# Substitutions in a nanobody designed against a Parcubacteria nucleotidyltransferase

The target was a nucleotidyltransferase from the Parcubacteria group, possibly a single domain of that protein. Its site was largely helical, with hydrophobic side chains bordered by polar and charged ones. The binder was a nanobody of 120 residues. All structures and effects on binding were computed, and none was tested by experiment.

Target sequence: MGPDKNKDDTAYLRLMLDAFAKIRAFTEGMSYEDFSVDSKSQSAVIMQLEVVGELAKKVPDSIKISIDIPWKQMAGLRDVVAHDYFSIDLPTIWYTLKNNVPAAALRIKEYLE

Starting nanobody: QVQLQESGGGLVQAGGSLRLSCAASGSIVSKYIMGWYRQAPGKQRELVAHSPPGIWDNYADSVKGRFTISRDNAKNTVYLQMNSLKPEDTAVYYCNAQRYSPSDSVEEYWGQGTQVTVSS

Modelled complex:
């Protein structure tokens, strides 16, 4: 008998996965050179990273302890963008999309399975 | 030219802690993806942790919960706090700085390495 996965307890996790999937779709087939000159894709990705940060704040602590991802740093993304207005530079965003986002998505998927 | 200098390595007993430092020439820590890699004898160099500026950090599975990367932009220095050390953490640890460039894919610099030895 697995744990009871009601909507409220895991809903934020599924929304985080949706945001990660959107980031992947927005940048599919792009090189960094392509991304660096595509302001529409840049804005879309940054928005989804802010969404991830806000969702990370809402995930219950009891669930966070079971998923080994950097919750505090993820939650801080919205504050960085909102206060410092694009303080995150494009090379850093691109590295994060190719490395950190897939790693976080994998951990969340493992928990939900 | 960017230079990276590691320090803080040494011999420590299993269960112990060490803090590695990486001092960078120039003001790059605030703009570069900083990272720590390690290479044990007979093995390939592997990622330990990386820290993009303003974005969250990532860790190898083998060190999660035990190691913490941090950066001090004012001192242009990055750190690796290593707790609960195990003999399998024995390796040369390298500091790394990376930045994507439209004309050159990835600009990358390496330090010379510092030995960490964990005795059982």
């Amino acid at each position: 008998m697995g744990p009871d996965k009601n909507k409220d307890d895991t809903a934020y996790l599924r929304l985080m996965l949706d945001a990660f999937a959107k980031i992947r779709a927005f940048t599919e087939g792009m090189s960094y050179e392509d991304f660096s000159v595509d302001s529409k894709s840049q804005s879309a990705v940054i928005m989804q990273l802010e969404v991830v940060g806000e969702l990370a704040k809402k995930v219950p602590d009891s669930i966070k302890i079971s998923i080994d991802i950097p919750w505090k740093q993820m939650a801080g993304l919205r504050d960085v963008v909102a206060h410092d207005y694009f303080s995150i530079d494009l090379p850093t965003i691109w590295y994060t999309l190719k490395n950190n986002v897939p790693a976080a998505a994998l951990r969340i998927k493992e928990y939900l399975e | 030219q960017v230079q990276l200098q590691e320090s803080g390595g040494g011999l420590v007993q299993a269960g112990g802690s060490l803090r590695l430092s990486c001092a960078a020439s120039g003001s790059i820590v605030s703009k570069y993806i900083m990272g720590w890699y390690r290479q044990a004898p007979g093995k390939q160099r592997e990622l330990v942790a990386h820290s993009p500026p303003g974005i969250w950090d990532n860790y190898a599975d083998s060190v999660k919960g035990r190691f913490t990367i941090s950066r001090d932009n004012a001192k242009n220095t990055v750190y690796l706090q290593m707790n609960s050390l195990k003999p399998e953490d024995t390796a040369v640890y390298y500091c790394n700085a990376q930045r994507y460039s439209p004309s050159d894919s990835v600009e990358e610099y390496w330090g010379q390495g510092t030995q960490v030895t964990v005795s059982s």

Residues were numbered sequentially along each chain, not by an antibody scheme. Initially, the nanobody's CDR2 loop lay against target L77, T96 and their neighbors, CDR1 touched Y95, and CDR3 reached Y32 and P91. Each design was made from, and compared with, the best design so far.

## Design 1: P53A

P53, in the binder's CDR2, packed against target T92 and was replaced by alanine. The variant was predicted to bind more weakly, and no reliable pose emerged. Proline restricts the backbone, so its ring may have both shaped the loop and supplied contact.

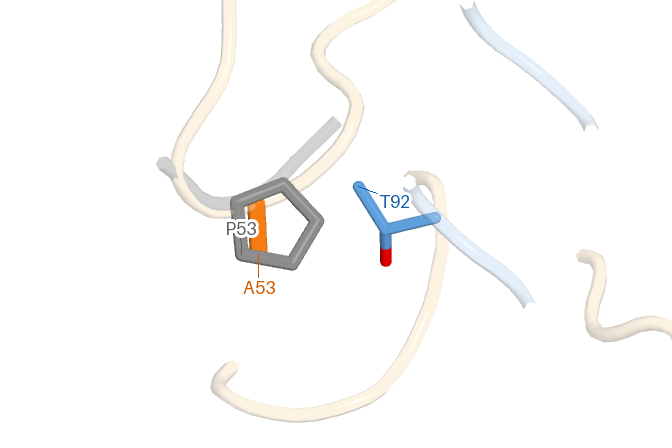
P53A beside target T92, with the old side chain in gray, the new one in orange and the target in blue. Each close-up shows one of several predicted models, with close polar atoms joined by dashes; the description keeps to bonds found in a majority of the models.

## Design 2: P52H, W56Y and Q98Y

Binder W56 lay among target P70, Q73, M74, L77, T96, N100 and V101. P52 grazed T92, T96 and N100, while Q98 brushed Y95. The calculation disfavored replacing them together and could not place the nanobody confidently. Tyrosine may have filled the tryptophan's space poorly, although no substitution was isolated.

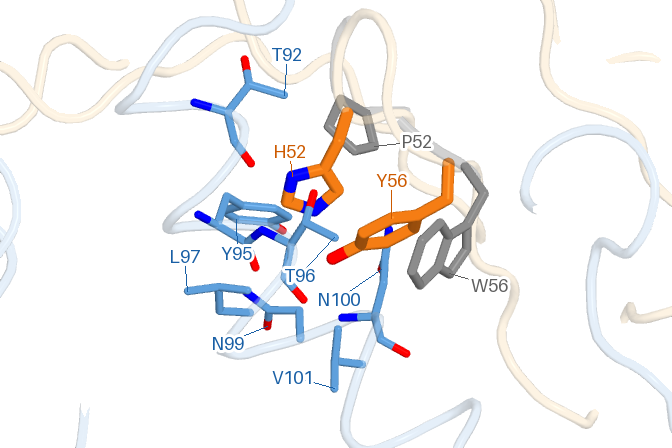
W56Y and P52H, overlaid on the earlier pose, near target T92, Y95, T96, N100 and V101.

## Design 3: I55M

I55, in CDR2, rested on target L77, T92 and T96. Methionine here was expected to enhance affinity, and I55M was carried forward. It gave up T92 but reached L49, suggesting that a longer, unbranched side chain suited this hydrophobic patch. Binder D104 also gained a hydrogen bond to the backbone of target Y32.

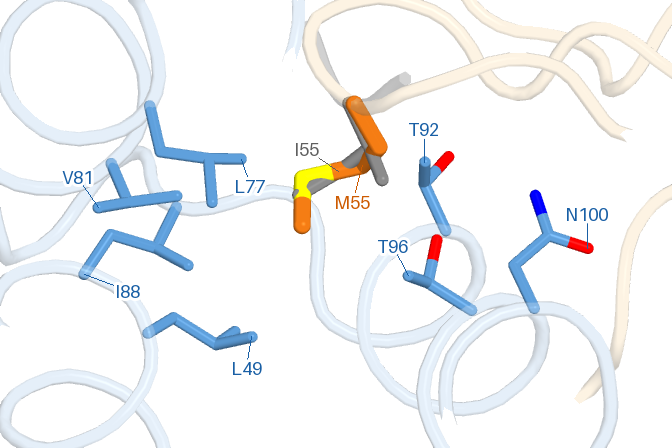
I55M among target residues including L49, L77, T92 and T96.

## Design 4: I33R, R99V and D104G

Binder I33 packed on target Y95, R99 formed a salt bridge with D89, and D104 hydrogen-bonded to S31 and the backbone of Y32 and E33. With all three replaced, the nanobody was predicted to bind far more weakly and lacked a dependable pose. Lost polar contacts or a bulky charge beside Y95 could have been responsible.

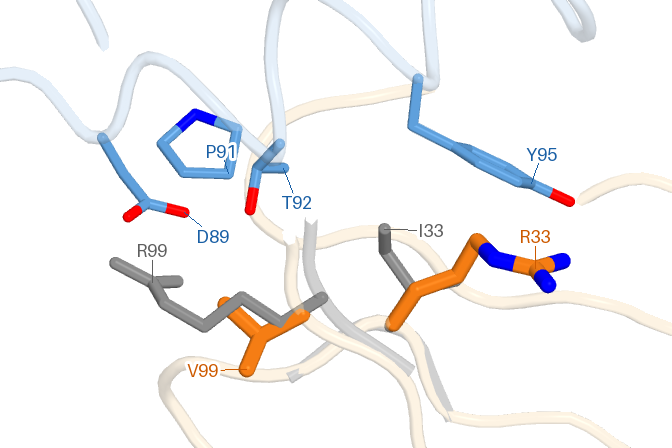
I33R and R99V, overlaid on the earlier pose, with target D89, P91, T92 and Y95.

## Design 5: P52T, P53L and D104M

The CDR2 prolines P52 and P53 contacted target Y95 and T92, respectively, while D104 bonded to the S31–E33 stretch. Their joint replacement was strongly disfavored by the calculation, leaving the pose uncertain. The loop may have loosened, and methionine could not reproduce aspartate's hydrogen bonds.

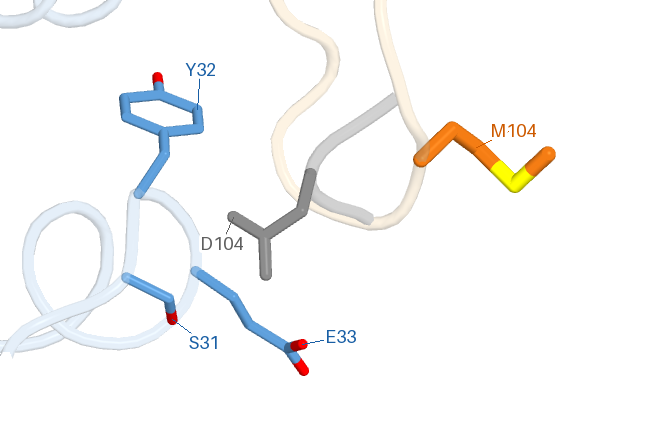
D104M, overlaid on the earlier pose, beside target S31, Y32 and E33.

## Design 6: Y100W

Y100, in CDR3, packed against target Y32, P91, W94 and Y95. Tryptophan left predicted affinity essentially unchanged and was not retained. It contacted only Y32 and W94, so its larger ring perhaps compensated for the narrower set of partners.

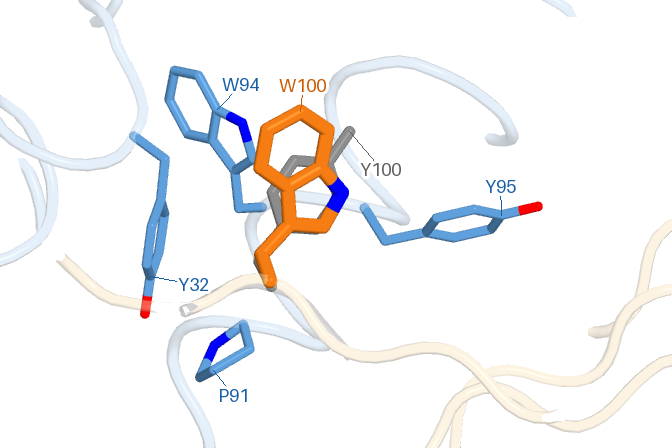
Y100W with target Y32, P91, W94 and Y95.

## Design 7: S101N

Binder S101, which only skimmed target Y32, became asparagine. The calculation was indifferent, and serine stayed. The amide remained just as peripheral, apparently finding no hydrogen-bonding partner on the target.

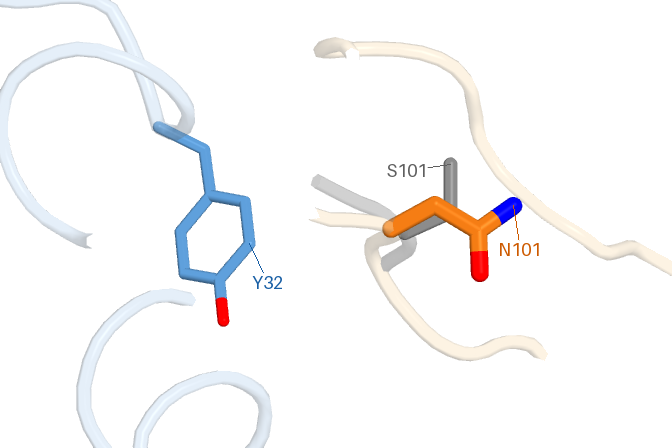
S101N near target Y32.

## Design 8: S101R

The same serine beside target Y32 was next exchanged for arginine. Little change in affinity was expected, and the substitution was dropped. Arginine also just grazed Y32, suggesting room for a long, charged side chain. Binder N58 lost its packing on target N100.

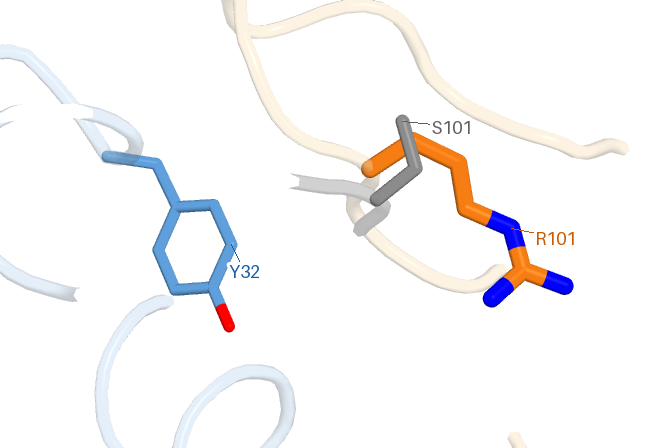
S101R near target Y32.

## Design 9: I33V

I33, the CDR1 residue against target Y95, was shortened to valine. This design was predicted to bind more tightly and became the best design so far. Valine kept the contact, while binder H50 gained packing on target N99 and N100 and a hydrogen bond to N100. Removing one carbon may have let neighboring residues settle closer to the helix.

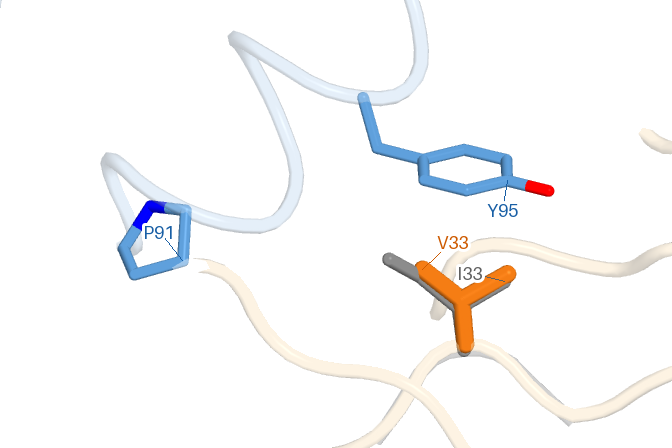
I33V with target P91 and Y95.

## Design 10: G54K

G54, in CDR2, made marginal contact with target L77 and V80. Lysine was neutral in the calculation and was not adopted. It formed a hydrogen bond to target S87, whose benefit was perhaps offset by immobilizing a flexible side chain.

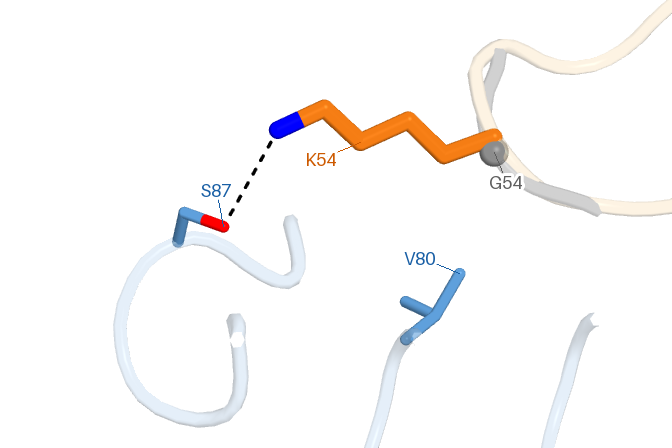
G54K with target V80 and S87.

## Design 11: Y100P

Proline replaced binder Y100, which lay against target Y32, P91, W94 and Y95. The substitution was expected to reduce affinity. Proline kept all these partners except Y95. Binder Q98 gained packing on Y95 and P102 on Y32, while D104 lost its bond to S31. The CDR3 contacts had shifted, but did not clearly explain the result.

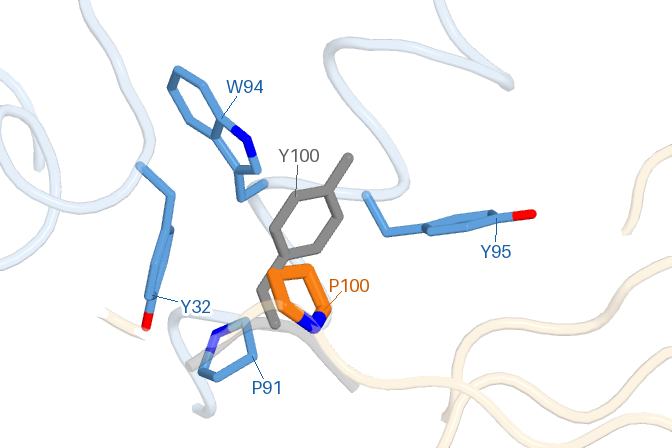
Y100P against target Y32, P91, W94 and Y95.

## Design 12: P53I, D57G and Y100G

Binder P53 touched target T92, D57 hydrogen-bonded to Q73, and Y100 covered the patch around W94. Much weaker binding was predicted after their replacement, with no trustworthy pose. The glycines removed contacting side chains and probably made both loops more flexible, though individual contributions were unresolved.

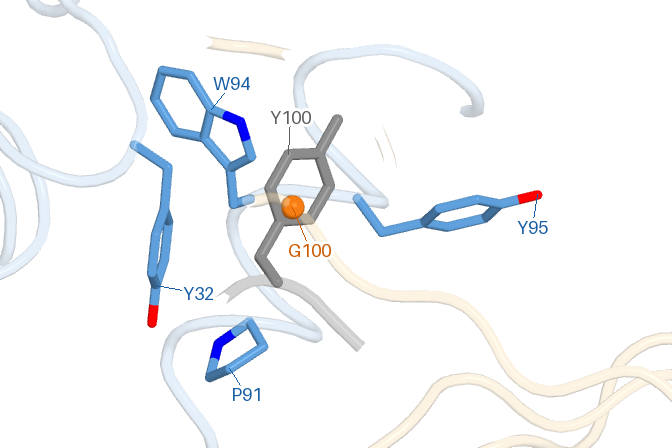
Y100G with target Y32, P91, W94 and Y95.

## Design 13: V33I, M55N and D104Q

These substitutions altered binder V33 against target Y95, M55 against L49, L77 and T96, and D104 beside S31–E33. The calculation heavily disfavored the combination and settled on no convincing pose. Plausible causes included a polar amide among leucines, the return of isoleucine and disrupted hydrogen bonds at position 104.

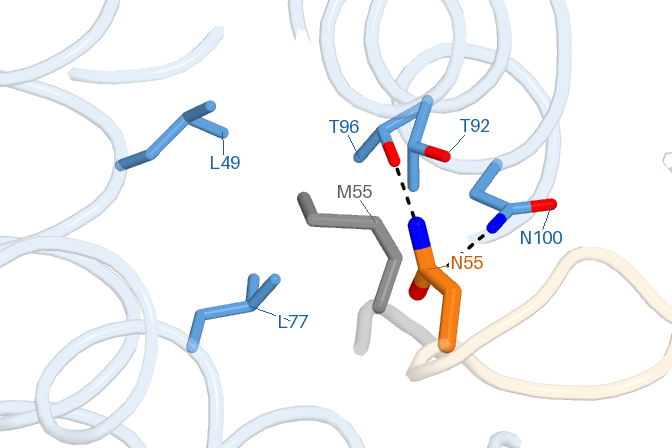
M55N among target residues including L49, L77 and T96.

## Design 14: K31A

K31, in CDR1, lightly touched target D89 and T92. Alanine was predicted to bind about equally well and was not kept. It remained marginal, suggesting that lysine's charge contributed little. Binder D104 lost its hydrogen bonds to S31 and E33, but also its unfavorable proximity to the E33 charge.

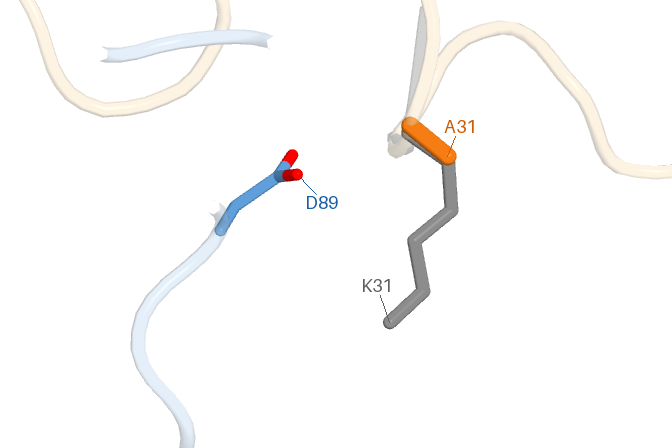
K31A near target D89.

## Design 15: W56G

Binder W56 filled the space bounded by target L49, P70, Q73, M74, L77, T96, N100 and V101. Glycine alone was expected to reduce affinity sharply, and no credible pose was found. Removing the indole ring presumably emptied this largely hydrophobic pocket, implicating tryptophan as an anchor.

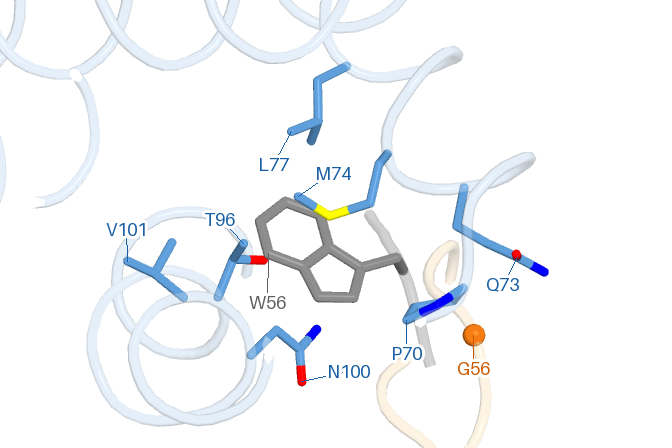
W56G with target P70, Q73, M74, L77, T96, N100 and V101.

## Design 16: K31R, Q98M and Y100F

Binder K31 grazed target D89 and T92, Q98 grazed Y95, and Y100 packed on Y32, P91, W94 and Y95. The set was disfavored by the calculation. Arginine stayed peripheral, methionine packed on Y95, and phenylalanine lost P91. Tryptophan had lost P91 without a predicted penalty, so the cause remained unclear.

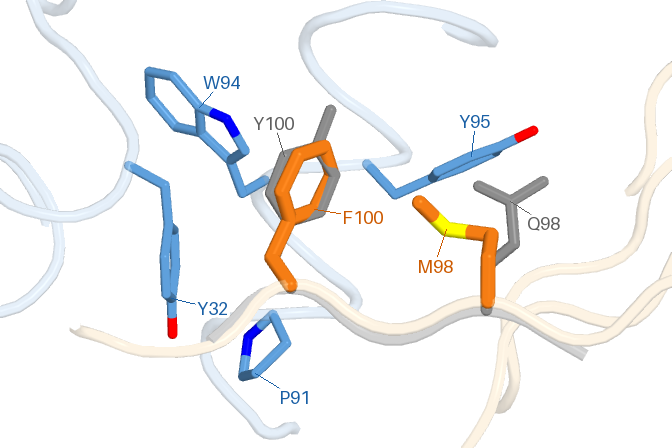
Y100F and Q98M with target Y32, P91, W94 and Y95.

## Design 17: N58Q

N58, in CDR2, lay just within reach of target N100 and A103. Lengthening it to glutamine made no appreciable difference to predicted affinity, so asparagine remained. Glutamine packed on N100, a contact apparently too minor to matter.

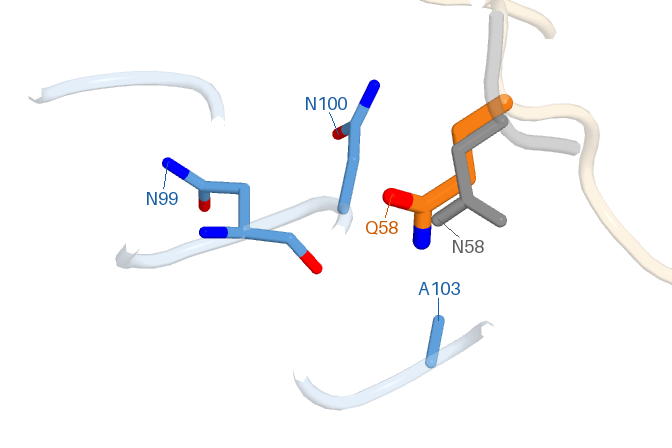
N58Q near target N99, N100 and A103.

## Design 18: P52R, S101G and D104S

Binder P52 skirted target T92, Y95, T96 and N100, S101 brushed Y32, and D104 bonded to S31–E33. The variant was predicted to bind far more weakly, and its placement was unresolved. Arginine may have crowded the helix, or the other substitutions may have unsettled CDR3.

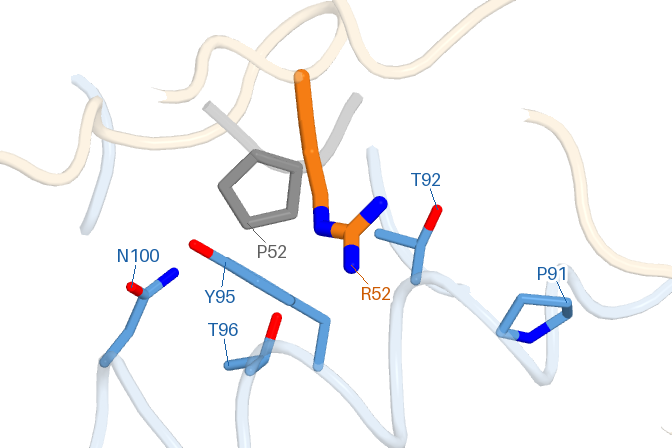
P52R, overlaid on the earlier pose, against target P91, T92, Y95, T96 and N100.

## Design 19: N58D, Y100P and S101Q

Binder N58 marginally contacted target N100 and A103, Y100 occupied the patch around W94, and S101 skimmed Y32. Together, the substitutions were favored by the calculation, and all were retained. D58 and Q101 remained peripheral, while P100 packed on Y32, P91 and W94. Binder P52 gained packing on target N100, and P102 on Y32. Since Y100P alone had been disfavored, its effect may have depended on its companions, although the contacts did not show how.

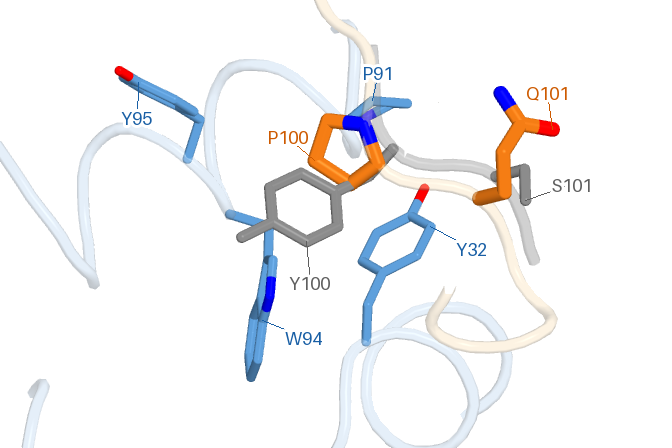
Y100P and S101Q with target Y32, P91, W94 and Y95.

## The resulting nanobody

Design 19 was the best overall, carrying I33V, I55M, N58D, Y100P and S101Q. It had a confidently modeled interface and was predicted to bind much more tightly than the starting nanobody.

Final sequence: QVQLQESGGGLVQAGGSLRLSCAASGSIVSKYVMGWYRQAPGKQRELVAHSPPGMWDDYADSVKGRFTISRDNAKNTVYLQMNSLKPEDTAVYYCNAQRPQPSDSVEEYWGQGTQVTVSS

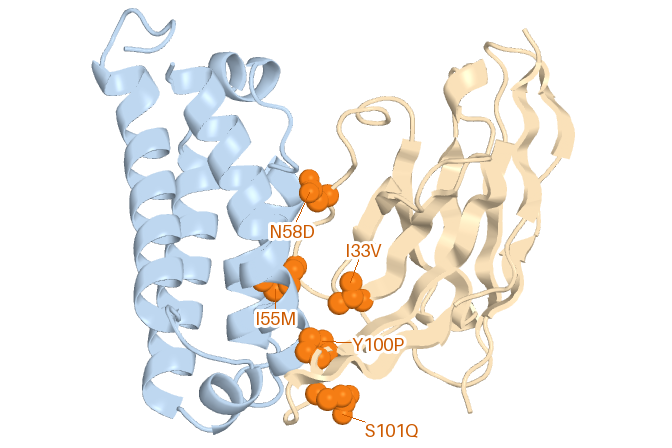
The final complex, with the target in pale blue, the binder in pale orange and substituted side chains as orange spheres.

## What the predictions favored

The calculations favored a hydrophobic anchor in CDR2: tryptophan at binder position 56, between target M74, L77 and V101, with flexible methionine at 55 reaching L49. Against target Y95, valine was preferred to isoleucine at position 33, and binder H50 hydrogen-bonded to Y95 and N100. Position 100 accommodated tyrosine or tryptophan near target Y32 and W94, while proline was favored only alongside N58D and S101Q.

Polar contacts surrounded this core: binder D57 with target Q73, R99 with D89, D104 with S31–E33, and framework D61 and K64 with R107 and D68, respectively. None of these binder residues was substituted alone, so their individual importance remained uncertain. Single substitutions at binder positions 31, 54, 58 and 101 changed little.

The predictions argued most directly against removing the W56 ring or replacing P53 with alanine. Every combination that altered P52 or D104 was also disfavored, making proline and aspartate the cautious choices at those positions.